Substitutions in an antibody Fv against a Streptomyces glyoxalase-like domain protein

The target is a glyoxalase-like domain protein from Streptomyces: MTILKTYARLWADDLDRALPLLEQLTGEQPHLRVTFHAVGLGAIGDFLVIAGPAEERAKYSHASATVVVDDLDALQATLESADATINTPATDGPTGRFLYARHADGAGVEYVEWNAELVRRLIHA

The starting Fv, with heavy (HC) and light (LC) chains each numbered sequentially: VH: QVQLQESGPGLVKPSQTLSLTCSFSGFSLIIRNEAVGWIRQPSGKGLEWLAYIYYDGDGDYNPSLKSRLTISKDTSKNQVSLKITSVTAADTAVYFCARRDLLVLDYWGQGTLVTVSS VL: DIQMTQSTSSLSASVGDRVTITCRASQRIRNYLAWYQQKPGKAVKLLIYYASYLQSGVPSRFSGSGSGTDYTLTISSLQQEDFATYFCQQSYSGPWTFGQGTKLEIK

Modelled complex:
């Protein structure tokens, strides 16, 4: 099991308004832009922007990071052996499977296993 | 609004090179997960993927056709072009361009018919 | 290459019917499957992605289900505008491949 990418989460009203500063700061263009339920997700550099109506994006505010791994089942086993709580079990999404966990120290994290093509194009490109 | 439109020659003679252009608006092919691709459909048959080109100019080609295909882009004009060399009657089809967003083709053009006939 | 098979090439139905269209992959594709609607002379429309997620702007009467190798598109109450050809497409492994299509016709 390997961590492939770690994102710091940011929350905003609108992706198009939030992304320009991050483009300037990172010197990069977004490498992922997708709609998921009622929010827009934009990945740029090491940031993941979650944008949308306040009540909708608040559903994701319990986690401060999104961590991409190559084996979500192995990751879950490691978390459980370290007394983490799985708050959201492995669930299918448009980029792959994800879960939400709370570490024993209180940290909330989304862990995700992306489709292999996305890993190849977005991380190893 | 995202829109794509194909243009092509309509009629091409066997052994010639078929050239197609996709003009698009509503995006600029600058985000890493974006690509523009070409798909064709012979009359009464299924869809066949041909090629995709990504924001950085990297291309993916259908392996069965790769030796005859060249995809390129002109970012300043928001255009993507496909060339198919040494055409035969088997290349007669409606040709579509489409935007790839992640793992789907979320916007397509209306298609342009290309007939290969002597 | 992963082969996508839509065993029914043509299906007749009436307005108001519940219609199910099936798609089978030659190997497991882990829900990396999309459904498209095609009408003559019009741009192809994405309906469903990741097997079951409804694309924005697509009516709620459309739904997708399945897992592993077997996937379905369901129209819960067929409308006049739903008569079209429907394709599945896998995006698990390159090259991306399409089913042959199922034409939905007025009975």
């Amino acid at each position: 099991m390997t961590i492939l990418k770690t994102y710091a989460r940011l929350w905003a009203d609108d992706l198009d308004r939030a992304l320009p500063l991050l483009e300037q700061l990172t010197g990069e263009q977004p490498h992922l832009r997708v709609t998921f339920h009622a929010v827009g997700l934009g990945a740029i550099g090491d940031f993941l922007v979650i944008a949308g109506p306040a009540e909708e994006r608040a559903k994701y505010s319990h986690a401060s990071a999104t961590v991409v791994v190559d084996d979500l089942d192995a990751l879950q086993a490691t978390l459980e052996s370290a007394d983490a709580t799985i708050n959201t079990p492995a669930t299918d999404g448009p980029t792959g499977r994800f879960l939400y966990a709370r570490h024993a120290d209180g940290a909330g994290v989304e862990y995700v296993e992306w489709n292999a093509e996305l890993v190849r194009r977005l991380i190893h490109a | 609004q995202v829109q794509l439109q194909e243009s092509g020659p309509g009629l091409v003679k066997p052994s010639q090179t078929l050239s197609l252009t996709c003009s698009f608006s509503g995006f600029s092919l600058i985000i890493r997960n974006e690509a523009v691709g070409w798909i064709r459909q012979p009359s009464g048959k299924g869809l066949e993927w041909l090629a995709y080109i990504y924001y950085d100019g990297d291309g993916d080609y259908n392996p069965s056709l790769k030796s005859r295909l060249t995809i390129s882009k002109d970012t300043s004009k928001n255009q993507v072009s496909l060339k198919i060399t040494s055409v035969t009657a088997a290349d007669t089809a409606v040709y579509f361009c489409a935007r790839r967003d992640l793992l789907v083709l979320d916007y397509w053009g209306q298609g342009t018919l290309v007939t290969v006939s002597s | 290459d992963i082969q996508m098979t839509q065993s029914t090439s043509s299906l007749s139905a009436s307005v108001g019917d519940r219609v199910t269209i099936t798609c089978r992959a030659s190997q497991r594709i882990r829900n990396y499957l999309a459904w498209y609607q095609q009408k003559p002379g019009k741009a192809v429309k994405l309906l469903i992605y990741y097997a079951s997620y409804l694309q924005s702007g697509v009516p709620s009467r459309f739904s997708g289900s399945g897992s592993g190798t077997d996937y379905t598109l369901t129209i819960s109450s067929l409308q006049q505008e739903d008569f079209a050809t429907y394709f599945c497409q896998q995006s698990y492994s390159g090259p991306w491949t399409f089913g042959q299509g199922t034409k939905l016709e007025i009975k």

All structures and changes in binding described here are computed predictions, not measurements.

Problem: The first candidate combines HC I31F and R32Y in CDR-H1 with HC Y54S and D58Y in CDR-H2. How does it compare with the starting baseline?

Solution: It underperforms in silico and is dropped. In the baseline, HC I31 and R32 rest against target H31, while HC Y54 and D58 hold target R121 through packing and a salt bridge. The candidate cannot be placed reliably on the target. Losing the acidic partner of R121 is a plausible cost, but no substitution is isolated.

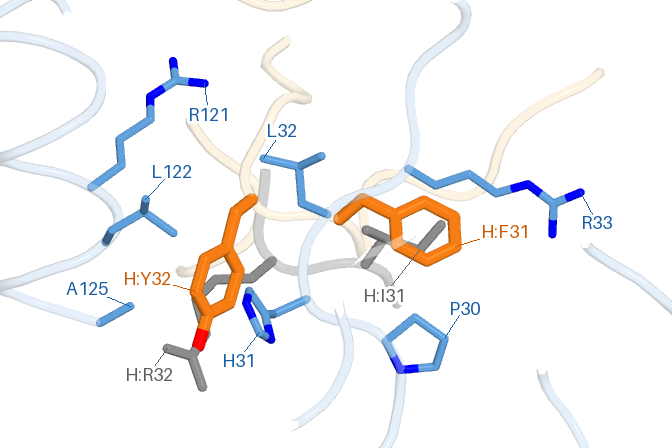
HC R32Y and I31F near target H31, R33 and L122, with old side chains in gray, new ones in orange and target residues in blue. Throughout, dashed lines are the polar contacts of just the one model drawn; a bond that most other predictions lack is treated as absent in the text.

Problem: What happens with HC L103F in CDR-H3?

Solution: The calculation favors it, and it becomes the baseline. Leucine lies against target N115, E117 and L118, whereas phenylalanine keeps N115 and reaches P94. The broader ring may span these target loop residues better. Elsewhere, HC D58 gains a salt bridge with target R120.

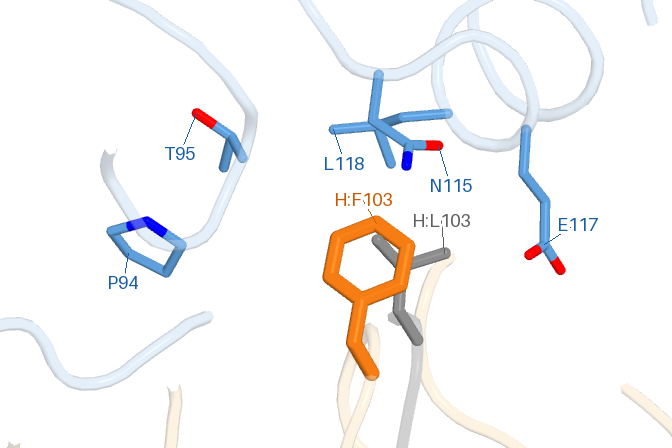
HC L103F with target P94, N115, E117 and L118.

Problem: HC D101N turns a CDR-H3 acid into an amide. How does it fare?

Solution: It is superior by the score and is carried forward. Aspartate only grazes target R33 and V34, while asparagine hydrogen-bonds to the R33 backbone and packs against V34. An amide can donate a hydrogen bond and is easier to bury than a carboxylate, which probably suits this strand.

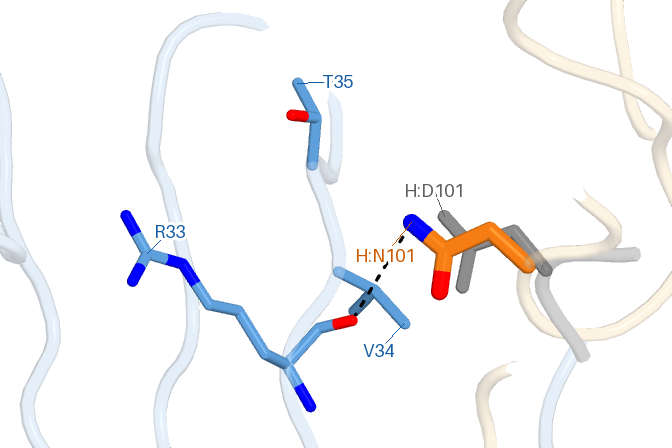
HC D101N beside target R33, V34 and T35.

Problem: What is the effect of shortening a CDR-H1 side chain with HC R32S?

Solution: The candidate is about level with the baseline, so arginine stays. Serine loses contact with target L122 but keeps the packing against H31 and a main-chain hydrogen bond to R121. A long, charged side chain therefore seems dispensable here.

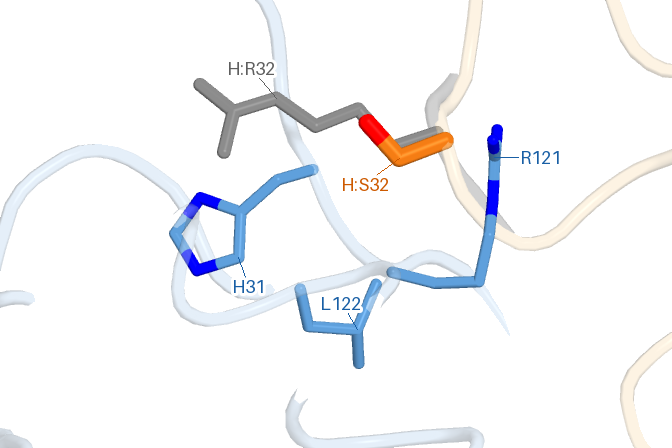
HC R32S with target H31, R121 and L122.

Problem: With HC N101 in place, how does the CDR-H3 reversion HC F103L do?

Solution: It is disfavored by the calculation, and phenylalanine remains. The ring sits against target N115, whereas leucine meets E117 instead, and LC Y49 loses its hydrogen bond to the target H37 backbone. The predicted preference for phenylalanine thus holds in both directions.

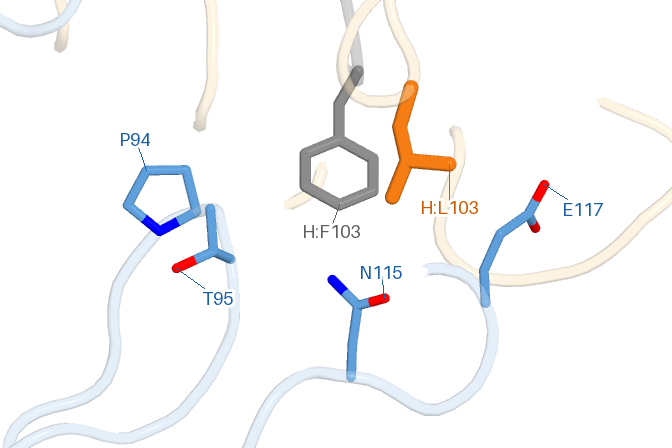
HC F103L near target P94, N115 and E117.

Problem: A candidate joins HC R32K, N33S and E34Q in CDR-H1 with LC S93D in CDR-L3. Where does it rank?

Solution: It outperforms the baseline in silico and replaces it. HC K32 preserves packing with target H31 and L122. HC N33 contacts target L32 and the R33 backbone, while its serine replacement hydrogen-bonds to the H31 backbone, partly through its own main chain. HC Q34 still only brushes target R33, and LC D93 has no stable partner. Backbone pairing with the strand may help, though the credit belongs to the group.

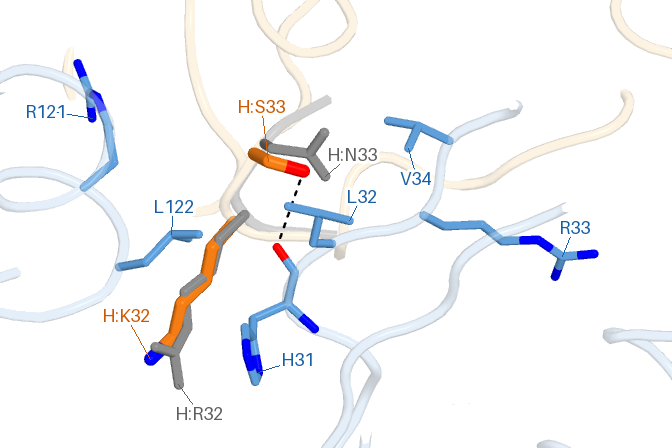
HC R32K and N33S with target H31, L32, R33 and L122.

Problem: How does LC W96T, which removes a large ring from CDR-L3, compare?

Solution: The calculation finds little difference, and the baseline is unchanged. Neither tryptophan nor threonine makes lasting contact with the target, which may be why such a large change in size is tolerated.

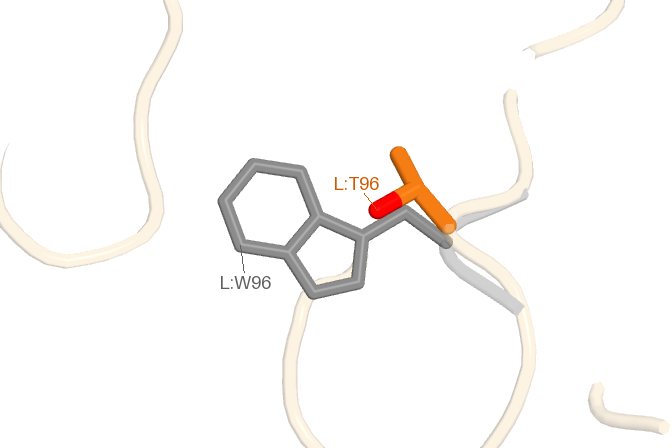
LC W96T, with no target residue near enough to be drawn.

Problem: What follows from HC I31W and K32E in CDR-H1, LC Y32R in CDR-L1 and LC Y49I in the framework?

Solution: The candidate is far inferior by the score and is discarded. In the baseline, HC I31 nestles along target P30 to R33, and HC K32 lies against target H31 and L122. LC Y32 hydrogen-bonds to target N115 and the P94 backbone, and LC Y49 to the target H37 backbone. Added bulk, altered charges or lost hydroxyls could disturb these contacts, but without a dependable modelled complex the cause stays open.

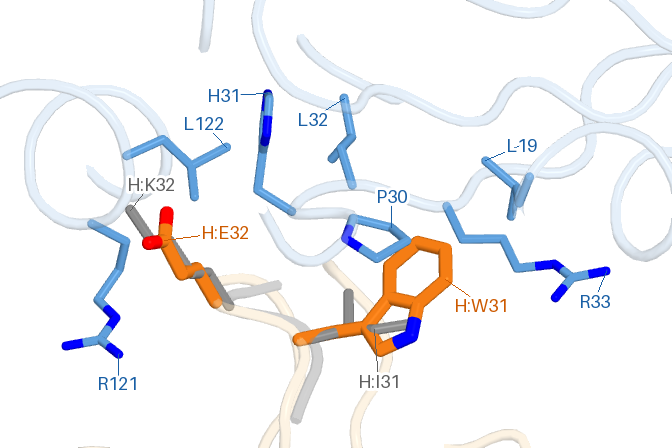
HC I31W and K32E near target P30, H31, R33 and L122.

Problem: How does HC K32I in CDR-H1 perform alone?

Solution: It underperforms by a wide margin in silico, so lysine stays. Isoleucine touches the same target residues, H31 and L122, so its own contacts do not explain the drop. Elsewhere, HC L102 loses its packing with target L32, although other polar contacts appear. A branched, nonpolar side chain may fit this loop less well than arginine, lysine or serine.

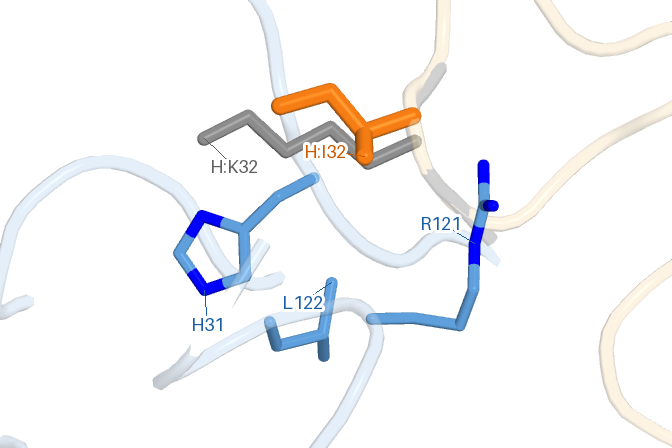
HC K32I beside target H31, R121 and L122.

Problem: Consider HC D58Y in CDR-H2, HC R100H and N101W in CDR-H3, and LC Y50I in CDR-L2. What is the outcome?

Solution: The calculation strongly disfavors the set, and none of it is kept. The salt bridges from HC D58 to target R121 and from HC R100 to target E117 give way to glancing contacts. HC W101 still bonds to the target R33 backbone. LC I50 still covers target D92 to P94 but lacks tyrosine's hydrogen bond to the G93 backbone. Lost charge pairing with the helix is a likely contributor, though it is not tested separately.

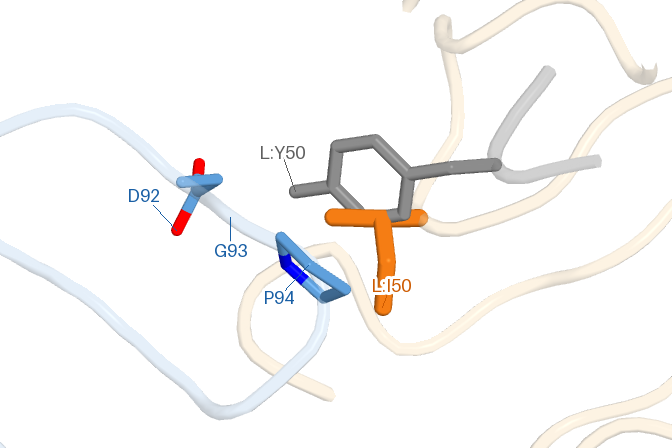
LC Y50I with target D92, G93 and P94.

Problem: How does a candidate with HC I31T (CDR-H1), HC Y54N (CDR-H2), LC Y32V (CDR-L1) and LC Y53F (CDR-L2) rank?

Solution: By the score it is far inferior, and the baseline stands. All the replaced residues supply packing: HC I31 with target P30 to R33, HC Y54 with target R121, LC Y32 with target P94, and LC Y53 with target F36, H37 and P94. Shrinking several at once may remove too much surface, but the candidate's placement is too uncertain to show new contacts.

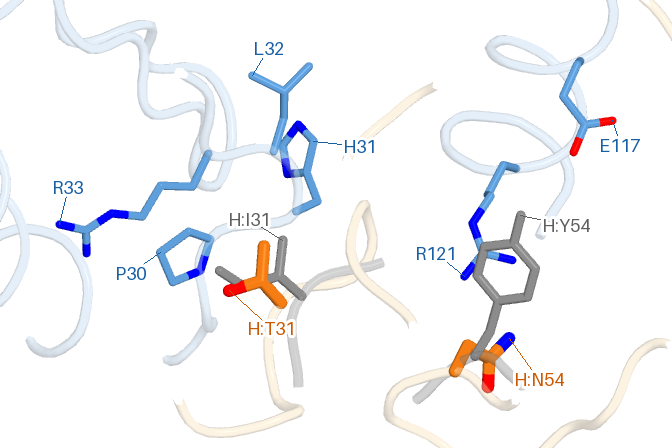
HC I31T and Y54N near target H31, R33, E117 and R121.

Problem: HC Y54F removes a hydroxyl from CDR-H2. What does that do?

Solution: The result is essentially a tie in silico, and tyrosine is retained. Both rings lie against target R121, suggesting that the aromatic face, a common partner for arginine, is enough in this setting.

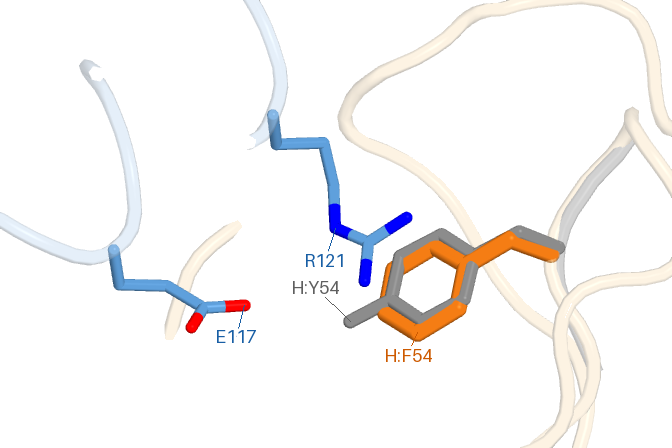
HC Y54F with target E117 and R121.

Problem: What comes of combining HC Q34L (CDR-H1), HC L102D (CDR-H3), LC Y49Q (framework) and LC Y50L (CDR-L2)?

Solution: This candidate is heavily disfavored by the calculation and is set aside. It yields no trustworthy binding geometry. In the baseline, HC L102 sits on target L32 and V34, a hydrophobic patch where aspartate would probably be costly to bury. The LC tyrosines also hydrogen-bond to the target backbone at H37 and G93, while HC Q34 hardly reaches target R33. No single substitution can be blamed.

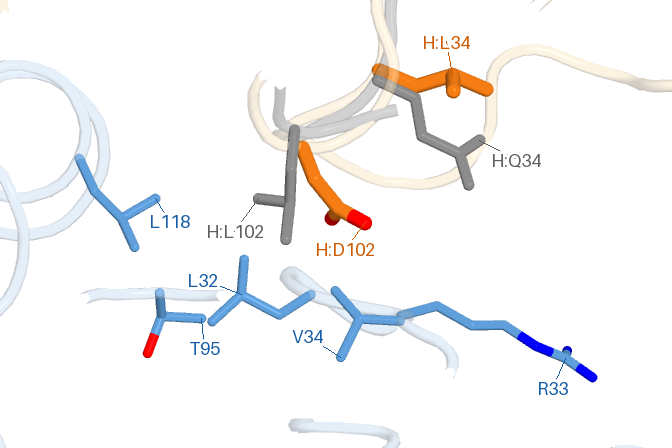
HC L102D and Q34L near target L32, R33, V34 and L118.

Problem: How does the framework substitution LC Y49M fare?

Solution: It roughly matches the baseline by the score and is not adopted. Methionine gives up the hydrogen bond to the target H37 backbone and leans on target F36 instead. The nonpolar contact may offset the lost polar one.

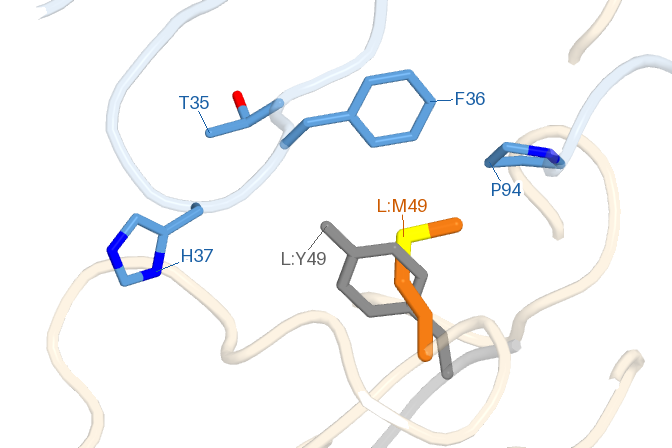
LC Y49M with target T35, F36, H37 and P94.

Problem: A candidate carries HC K32R in CDR-H1, HC Y55H and G57D in CDR-H2, and LC P95T in CDR-L3. How does it compare?

Solution: It is favored by the calculation and becomes the baseline. HC R32 keeps target H31 and trades L122 packing for a main-chain hydrogen bond to R121. HC H55 just grazes target R121, while HC D57 and LC T95, like their predecessors, have no stable contact. HC D56 gains a salt bridge with target R121 as HC R100 loses its own with target E117. These mixed changes do not clearly explain the gain.

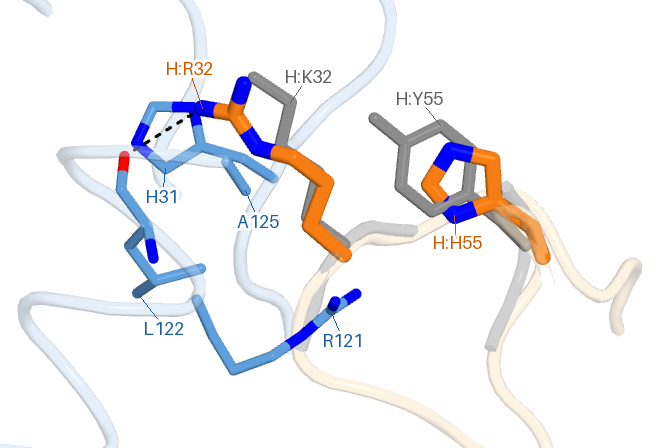
HC K32R and Y55H near target H31, R121 and L122.

Problem: What is the effect of LC I29T and Y32T in CDR-L1, LC S52K in CDR-L2 and LC W96T in CDR-L3?

Solution: Together they outperform the baseline in silico and are carried forward. LC T32 gives up tyrosine's packing with target P94 and hydrogen bond to N115, now only skimming N115. LC K52 comes just within reach of target T91, and the other positions make no lasting contact before or after. HC D60 gains a salt bridge with target R121, though it also nears the like-charged E117, and other bridges are lost. The benefit may be indirect, as the contacts give no clear reason.

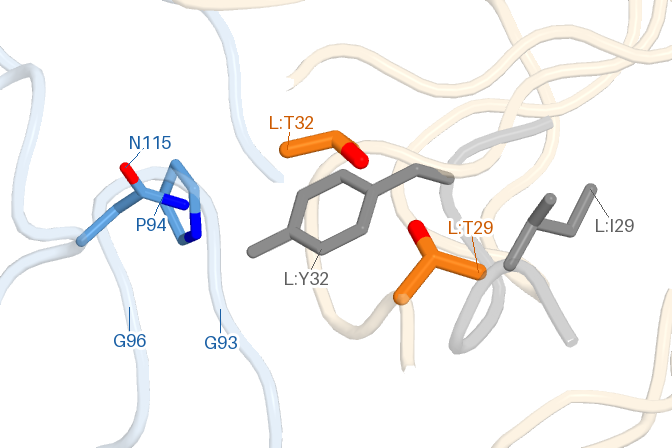
LC Y32T and I29T with target G93, P94, G96 and N115.

Problem: How does HC R32Y in CDR-H1 do on its own?

Solution: It is inferior by the score, so arginine stays. Arginine packs against target H31 and L122 and hydrogen-bonds to the R121 backbone, whereas tyrosine makes only marginal contact with these and P30. Since serine is tolerated and isoleucine is not, the position seems to accept small or flexible polar residues better than rigid, largely nonpolar ones.

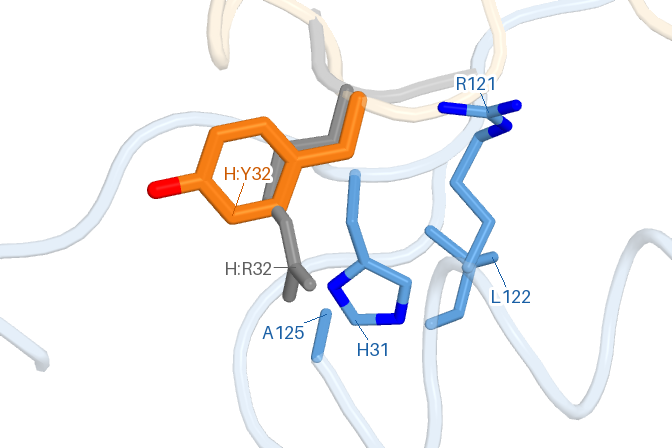
HC R32Y beside target H31, R121, L122 and A125.

The best design overall far outperforms the start in silico. It carries HC N33S, E34Q, Y55H, G57D, D101N and L103F, with LC I29T, Y32T, S52K, S93D, P95T and W96T.

Its sequence is: VH: QVQLQESGPGLVKPSQTLSLTCSFSGFSLIIRSQAVGWIRQPSGKGLEWLAYIYHDDDGDYNPSLKSRLTISKDTSKNQVSLKITSVTAADTAVYFCARRNLFVLDYWGQGTLVTVSS VL: DIQMTQSTSSLSASVGDRVTITCRASQRTRNTLAWYQQKPGKAVKLLIYYAKYLQSGVPSRFSGSGSGTDYTLTISSLQQEDFATYFCQQSYDGTTTFGQGTKLEIK

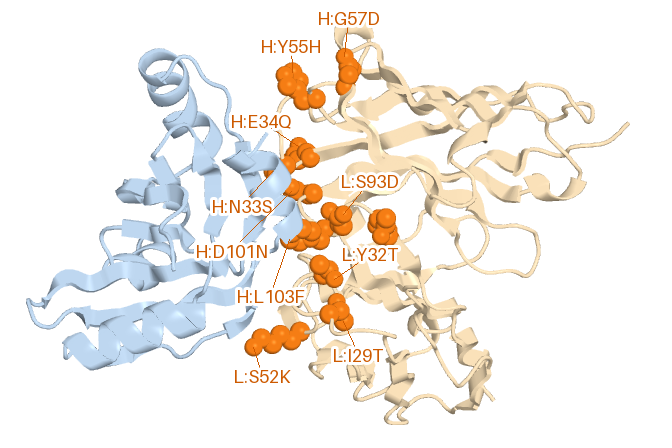
The whole final complex, with the target in pale blue, the binder in pale orange and side chains that differ from the start as orange spheres.

Along the target strand from H31 to V34, the predictions favor backbone hydrogen bonds flanked by nonpolar packing. HC S33, Q34 and N101 supply the bonds in the best design, and HC I31 and L102 the packing. HC position 32 suits arginine, lysine or serine. The clearest individual preferences are asparagine over aspartate at HC 101, and phenylalanine over leucine at HC 103, beside target N115.

At the target helix, the favored design offers complementary charges: HC D58 and D60 for target R121, LC D93 for target R120, and HC R100 for target E117. None is tested alone, and the E117 bridge lapses in one favored candidate. Either tyrosine or phenylalanine at HC 54 can cover target R121. LC Y50 and Y53 provide aromatic surface for target P94, F36 and H37, while LC 49 tolerates methionine and LC 96 threonine.

The predictions argue against isoleucine or tyrosine at HC 32. With less certainty, because the evidence comes from grouped substitutions, they also disfavor removing the acid at HC 58, placing a charge at HC 102, or replacing several of the main packing residues at once.